An arginine stood in the middle of this site, on a helix of the target, with a histidine beside it and a strand running close by. The target was a winged helix-turn-helix domain-containing protein, and its partner was an 87-residue helical minibinder.

The target sequence: MKKTHKNRLVDYLSKHGSITSLEAIRDLGNTRLSATIHTLRHHDKYIIYSDMVEVENRFGGTTKVARYFADKNPISGELRKTIF

The starting binder: MLEFEEPKTIEEMEDMLMYFDGVFNTLLFKLQEGGKLDEEQKAVFKTLREFFEKFREEAKKRGDYEIAEDIVEMAEDTIERIDKILS

Modelled complex:
Amino acid sequence: MKKTHKNRLVDYLSKHGSITSLEAIRDLGNTRLSATIHTLRHHDKYIIYSDMVEVENRFGGTTKVARYFADKNPISGELRKTIF
Amino acid sequence: MLEFEEPKTIEEMEDMLMYFDGVFNTLLFKLQEGGKLDEEQKAVFKTLREFFEKFREEAKKRGDYEIAEDIVEMAEDTIERIDKILS
């Protein structure tokens, strides 16, 4: 059972390229995305950068959230690792 | 402008850590895209190295918290990687 959230996140990023905490809860059942990102960055050495993005709220405005982007082969989906 | 203020709580330390980790990884991505390391980027990496050293020392002061051990491991990993980048 170990690393279930890690495996789910790697598969999601391979397919979709990026994720937010809202998507992690909805699609992966992961309520602690930042911890899983930490593991991918520092244990597996994946290149996962981030930016603040605006998502629409139901009231016609926007809310800023972090979106995490994985560097990957666009055809195979294989996530790229740092050479450093 | 990157600035370091001493965290008051472990939760604040985690928030600061995730922020600076994000800055580091974004610069790393740009560098690995075949970017040339300019003097501004070198200065940012040097500043980040100082902040991760402070994170390591602050986490060690807080003892046996499980999260403190993760912070030390992450900071040491990041410091080592910055040293490779700047070498």

Every structure and outcome we will look at was predicted, and none was tested at the bench.

That arginine was the target's Arg41, and it began in a salt bridge with binder Asp21. The binder's first helix stretched across the site from target Ser34 to target Phe84, while its third helix met target His38, His42 and Lys45. Each trial made one or two swaps in the best design so far, which we will call the reference.

## Trial 1: Asp15Met + Leu28Ala

Both swaps lay in the binder's first helix, where Asp15 had no steady contact and Leu28 rested against target Thr82 and Phe84. The variant's predicted affinity was higher, and it became the reference. Met15 reached target Met52 and Lys64, while Ala28 only grazed its old partners. A flexible, nonpolar chain plausibly suited that stretch of strand, though either swap could have supplied the gain.

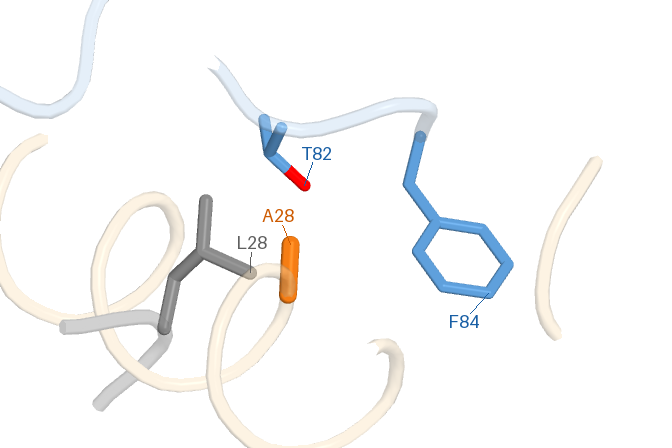
Leu28Ala beside target Thr82 and Phe84, with the old side chain gray, the new one orange and the target's residues blue. In every panel, a dashed line is a polar contact in that particular model; the text follows the consensus of the predictions, so the two can differ.

## Trial 2: Arg81Tyr

From the third helix, binder Arg81 hydrogen-bonded to target His42 and the backbones of target Arg41 and Phe84, and leaned on target Lys45. The model said tyrosine greatly weakened the interface. No reliable pose emerged. Arginine can donate several hydrogen bonds at once, which a stiff ring with one hydroxyl probably could not replace.

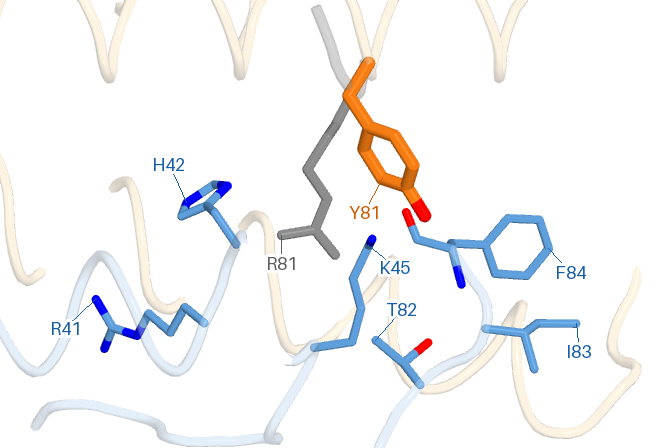
Arg81Tyr laid onto the earlier pose, near target Arg41, His42, Lys45 and Phe84.

## Trial 3: Gly22Tyr + Asn25Trp

Binder Gly22 just brushed target Arg41, Ile48 and Tyr49, and binder Asn25 hydrogen-bonded to the backbone of target Tyr46 and Ile48. With these swaps, the binder was expected to bind far worse. It could not be placed with confidence. Two large rings probably overfilled the space where helix met strand.

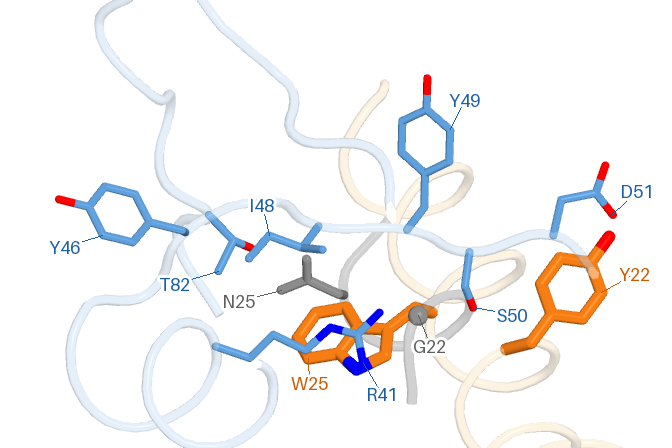
Gly22Tyr + Asn25Trp near target Arg41, Tyr46, Ile48 and Tyr49.

## Trial 4: Tyr19Lys + Asn25Ser

Binder Tyr19 lay against target Ser50, and Asn25 touched target Ile47 besides making its two backbone bonds. The prediction classed this pair as affinity-reducing. Lys19 found no steady partner, and Ser25 kept only the bond to target Ile48. Losing the ring, shortening the polar side chain, or both may have loosened the hold on the strand.

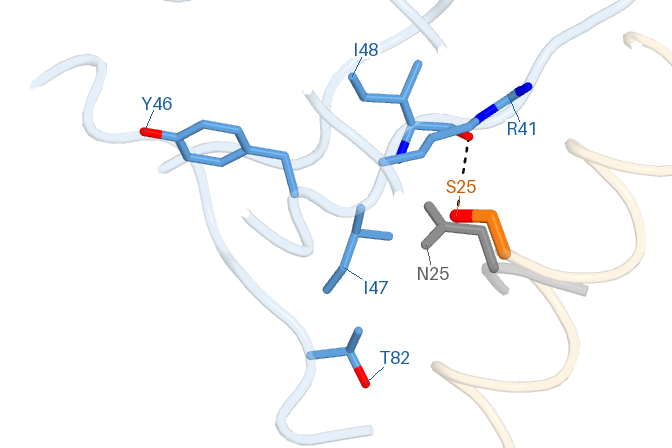
Asn25Ser near target Tyr46, Ile47 and Ile48.

## Trial 5: Met15Ala + Gly63Ala

Binder Met15 nestled against target Met52 and Lys64, whereas Gly63 sat in a binder loop without a steady contact. In predicted binding, this was a step backward. Neither alanine engaged the target, and binder Glu14 lost its hydrogen bond to target Ser34. Methionine's reach was probably missed, although the loop swap may also have mattered.

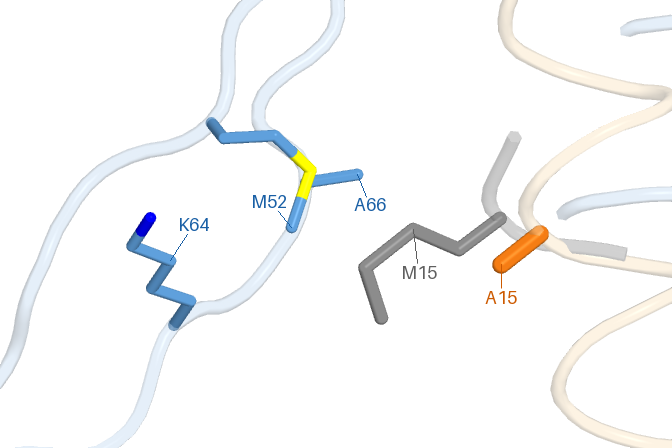
Met15Ala near target Met52, Lys64 and Ala66.

## Trial 6: Phe29Ala

Binder Phe29, in the first helix, pressed on target Ile47. The alanine variant's computed affinity was far higher, making it the new reference. Ala29 still touched Ile47. Binder Asn25 gave up its bond to target Tyr46 but settled against target Arg41 and Ile48, and binder Gln32 gained a bond to the backbone of target Lys81. The ring had apparently been too bulky for its neighbours to seat well.

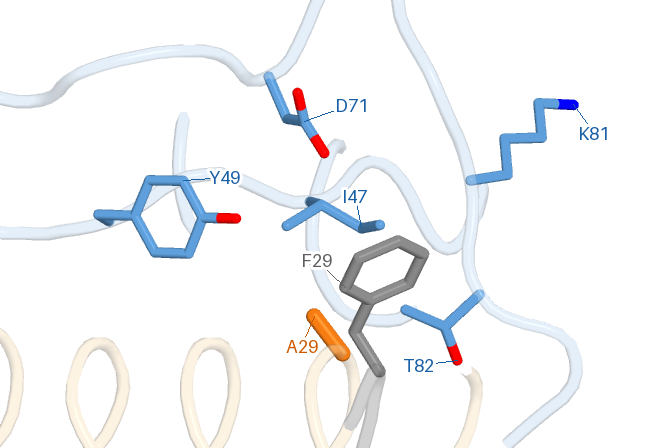
Phe29Ala near target Ile47, Tyr49 and Lys81.

## Trial 7: Met18Ile

Binder Met18 fitted among target Ser34, Ile37 and Tyr68, with backbone hydrogen bonds involving target Arg41 and Ser50. According to the model, isoleucine weakened the interface severely. The contact with Ile37 and the bond to Ser50 both disappeared. Isoleucine is also nonpolar, but it branches near the backbone and probably could not reach as far in.

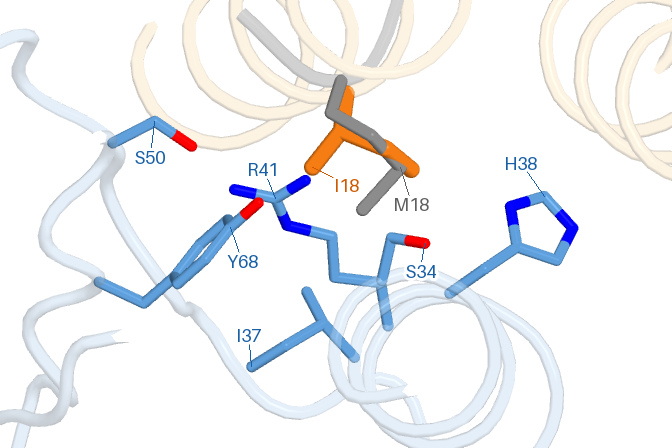
Met18Ile among target Ser34, Ile37, Arg41, Ser50 and Tyr68.

## Trial 8: Leu31Tyr

Late in the first helix, binder Leu31 rested on target Phe84. Given tyrosine there, the binder was predicted to bind worse. The new ring scarcely met Phe84, and binder Gln32 lost its bond to target Lys81. Leucine's compact shape seemed the better fit for this aromatic partner.

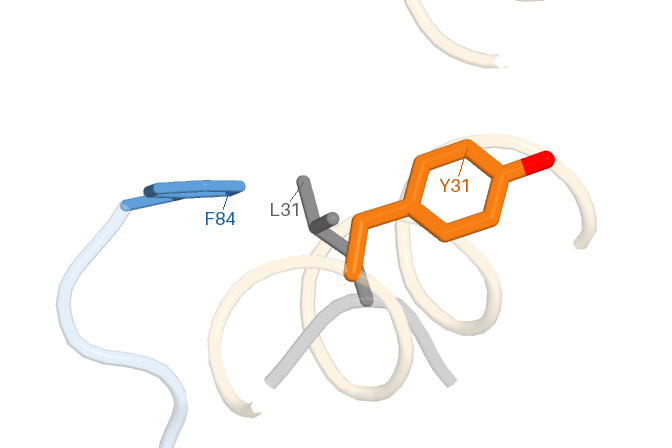
Leu31Tyr beside target Phe84.

## Trial 9: Glu14Asp

Binder Glu14 hydrogen-bonded to target Ser34. The swap to aspartate was classed as lowering predicted affinity. Asp14 bonded to target His38 instead, and binder Asp21 lost its salt bridge with target Arg41. The charge was unchanged, so the shorter reach was the likely trouble.

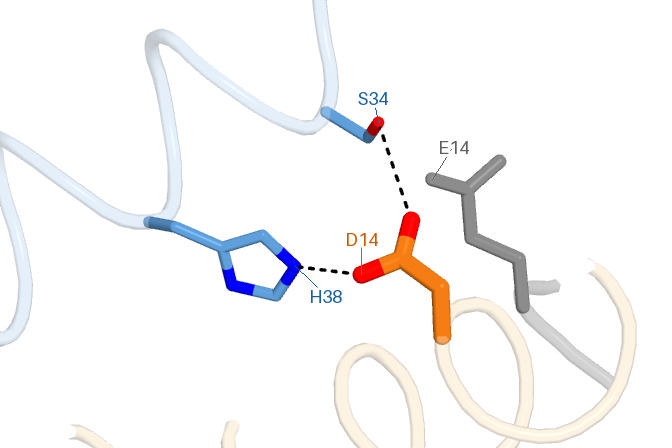
Glu14Asp near target Ser34 and His38.

## Trial 10: Gly22Ile + Ile85Leu

Binder Gly22 skimmed target Arg41, Ile48 and Ser50, while Ile85, at the end of the third helix, touched target Phe84. For modelled binding, the pair was a large step back. There was no dependable pose. As in trial 3, crowding at position 22 was a reasonable suspect, but each time a second swap clouded the picture.

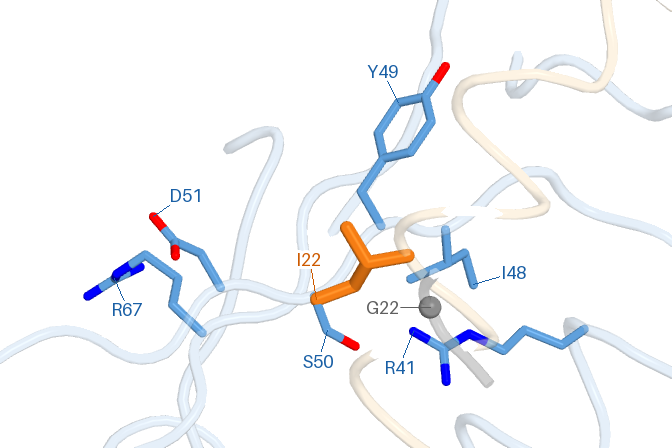
Gly22Ile laid onto the earlier pose, near target Arg41, Ile48, Tyr49 and Ser50.

## Trial 11: Met16Leu + Leu17Phe

Neither Met16 nor Leu17, in the binder's first helix, touched the target steadily. This variant's predicted affinity fell below the reference's. Leu16 grazed target Met52 and Phe17 reached target His38, but binder Asp21 and Asn25 lost their packing against target Arg41 and Ile48, respectively. New contacts at the edge may have unsettled the centre.

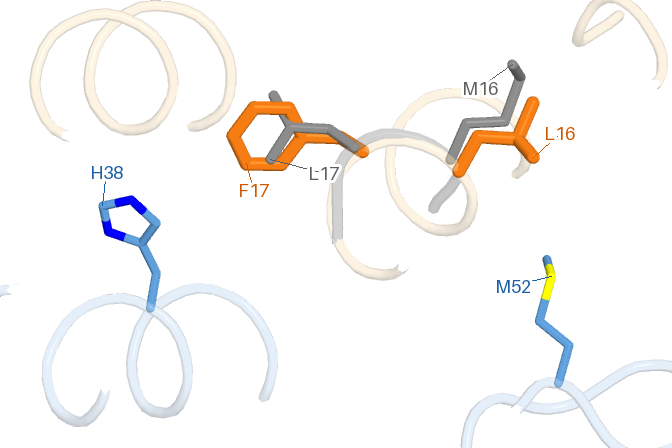
Met16Leu + Leu17Phe near target His38 and Met52.

## Trial 12: Leu17Phe + Thr78Ser

Binder Leu17 had no steady partner, and Thr78, in the third helix, hydrogen-bonded to target His42. The model indicated a weaker interface. Ser78 kept that bond, Phe17 again met target His38, and the same central packing was lost. The repeat cast suspicion on phenylalanine, though it was never tried alone.

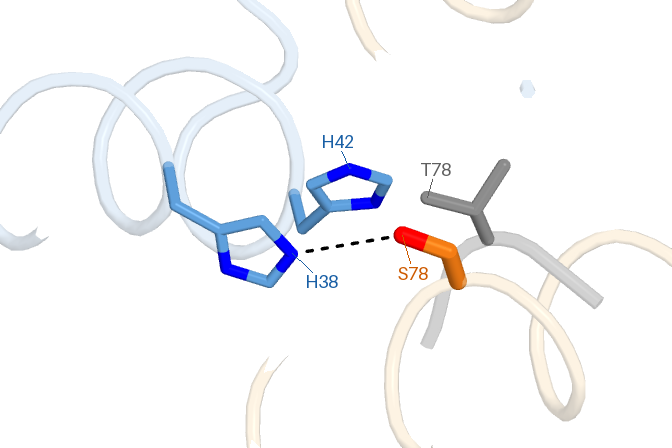
Thr78Ser near target His38 and His42.

## Trial 13: Met15Gln + Arg81Leu

Binder Met15 touched target Met52, and binder Arg81 held its hydrogen bonds to target Arg41, His42 and Phe84. With both replaced, binding was expected to be much worse. Gln15 hardly reached Met52, and Leu81 merely brushed His42 and Phe84. Leucine's side chain cannot hydrogen-bond, which probably explained some of the drop, and glutamine may have added to it.

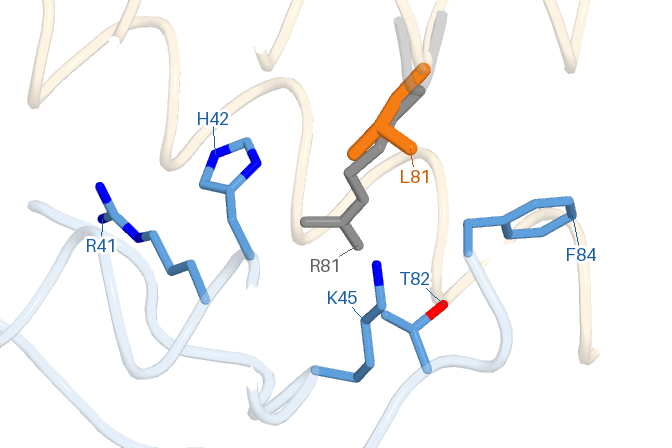
Arg81Leu near target Arg41, His42, Lys45 and Phe84.

## Trial 14: Thr26Arg + Asp77Ser

Binder Thr26 lay on target Tyr49, while binder Asp77 touched target His38 and His42 and hydrogen-bonded to the former. The pair was predicted to be affinity-enhancing and was carried forward as the reference. Arg26 stayed on Tyr49, Ser77 bonded to His42, and binder Ala28 came to rest on target Phe84. Arginine's long chain may have suited the ring, or a small hydroxyl the histidine, but the two effects could not be separated.

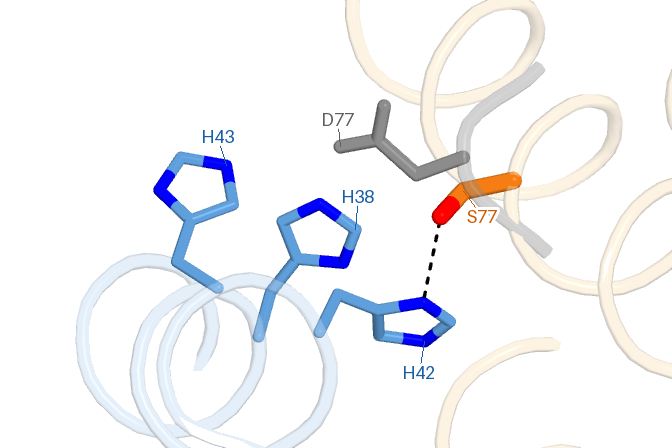
Asp77Ser near target His38, His42 and His43.

## Trial 15: Asn25Ile + Arg81Tyr

Binder Asn25 touched target Arg41 and bonded to the backbone of target Ile48, while binder Arg81 bonded to target His42 and the Arg41 backbone. In terms of predicted binding, this was a major setback. Ile25 met target Arg41 and Ile47, and Tyr81 lay against target His42, Lys45 and Phe84 and bonded to target Thr82. Yet both positions had lost their former hydrogen bonds, and the new contacts apparently did not compensate.

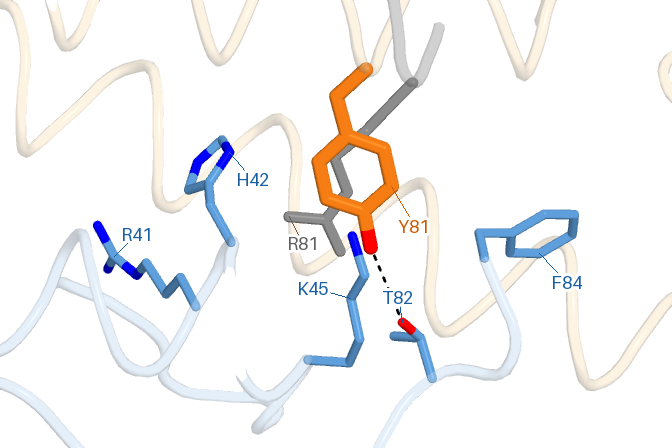
Arg81Tyr among target Arg41, His42, Lys45, Thr82 and Phe84.

## Trial 16: Phe55Tyr

Phe55, in the binder's second helix, had no steady contact with the target. The variant's computed affinity was about the same, and the reference stayed. Tyr55 made no contact either, so the added hydroxyl was probably too remote to matter much.

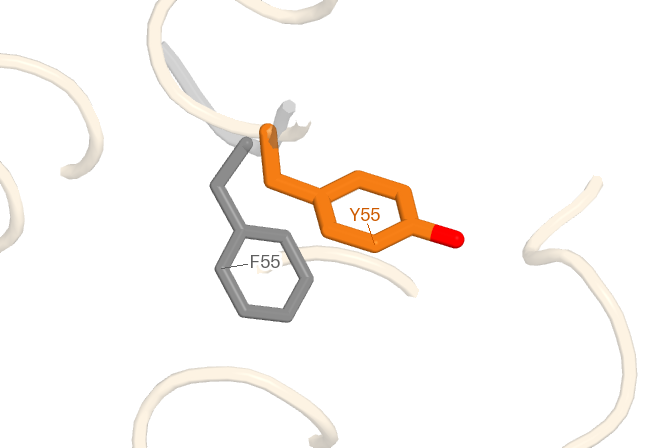
Phe55Tyr, with no target residue close enough to be drawn.

## Trial 17: Glu14Asp + Gln32Asp

Binder Glu14 bonded to target Ser34, and Gln32 bonded to target Thr82 and the backbones of target Lys81 and Ile83. The model said these swaps weakened the interface sharply. Asp14 hardly touched Ser34, while Asp32 lost the bond to Lys81 and the packing on Ile83. Aspartate is shorter than glutamine and lacks its amide donor, which may have compounded a penalty like that of trial 9.

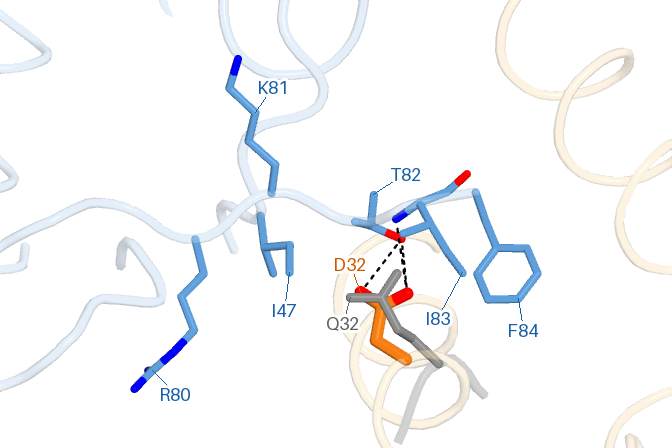
Gln32Asp near target Lys81, Thr82, Ile83 and Phe84.

## Trial 18: Ala43Glu + Arg81Tyr

Ala43, in the binder's second helix, had no steady target contact, while binder Arg81 still bonded to target Arg41 and His42. With these swaps in place, far worse binding was predicted. The model found no trustworthy pose. Arg81Tyr alone had done the same in trial 2, so it was the likelier cause.

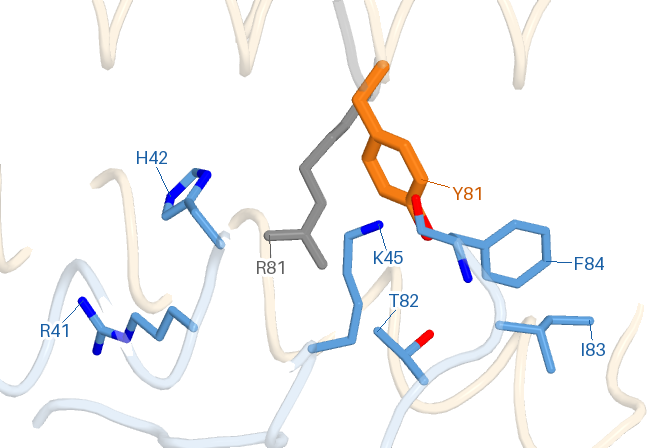
Arg81Tyr laid onto the earlier pose, near target Arg41, His42 and Lys45.

## Trial 19: Asp21Lys

Binder Asp21 formed the salt bridge with target Arg41 and a hydrogen bond with target His42. Lysine was classed as strongly affinity-reducing in the prediction. No convincing pose remained. Reversing the charge presumably turned attraction to the arginine into repulsion.

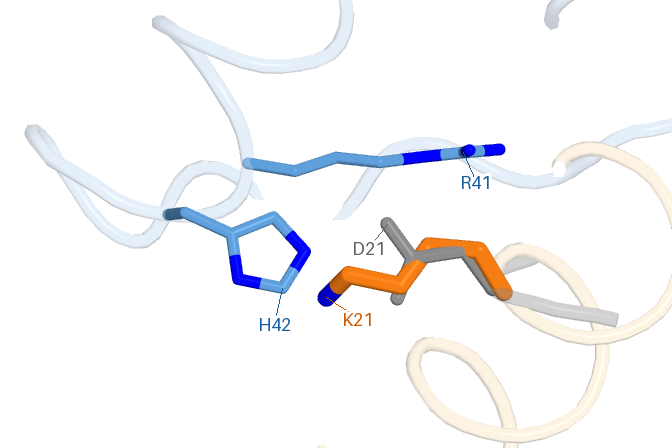
Asp21Lys laid onto the earlier pose, near target Arg41 and His42.

## What the target asked for

The best design overall came from trial 14 and carried Asp15Met + Thr26Arg + Leu28Ala + Phe29Ala + Asp77Ser. Its interface was modelled with confidence, and it was predicted to bind far better than the starting design.

The final binder: MLEFEEPKTIEEMEMMLMYFDGVFNRLAAKLQEGGKLDEEQKAVFKTLREFFEKFREEAKKRGDYEIAEDIVEMAESTIERIDKILS

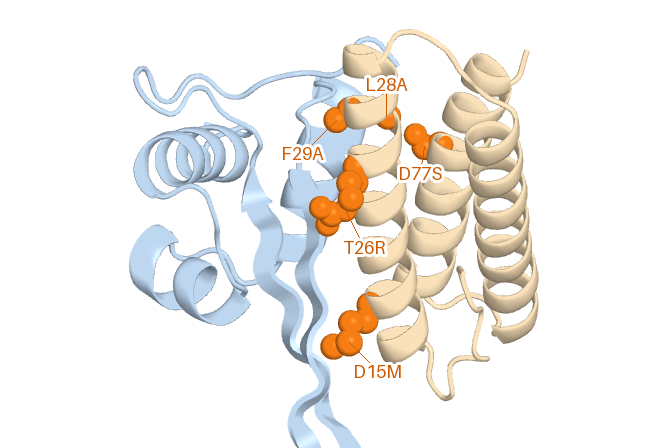
The whole final complex, with the target pale blue, the binder pale orange and the side chains that differ from the start as orange spheres.

At the centre, the predictions favored two charged binder residues: Asp21 facing target Arg41 and His42, and Arg81 bonding to that histidine and the Arg41 backbone. Other polar positions appeared to need the right reach. Binder Glu14 extended to target Ser34, and, on evidence from paired swaps, the amides of binder Asn25 and Gln32 suited the backbone of the target's strand and last loop.

For packing, the predictions favored flexible methionines, at binder position 18 against target Ile37 and Tyr68 and probably at 15 against target Met52. They preferred binder Leu31 on target Phe84 and, very clearly, little Ala29 over target Ile47. Binder Ala28, Arg26 and Ser77 each arrived in a favorable pair, so their separate worth remained unknown.

The predictions argued against a positive charge at binder position 21, replacing Arg81, branching at 18, shortening Glu14, and rings at 29 or 31. Less directly, they warned against bulk at 17, 22 or 25. Above all, they favored a first helix slim enough to lie close to the target, with its polar side chains within reach of their partners.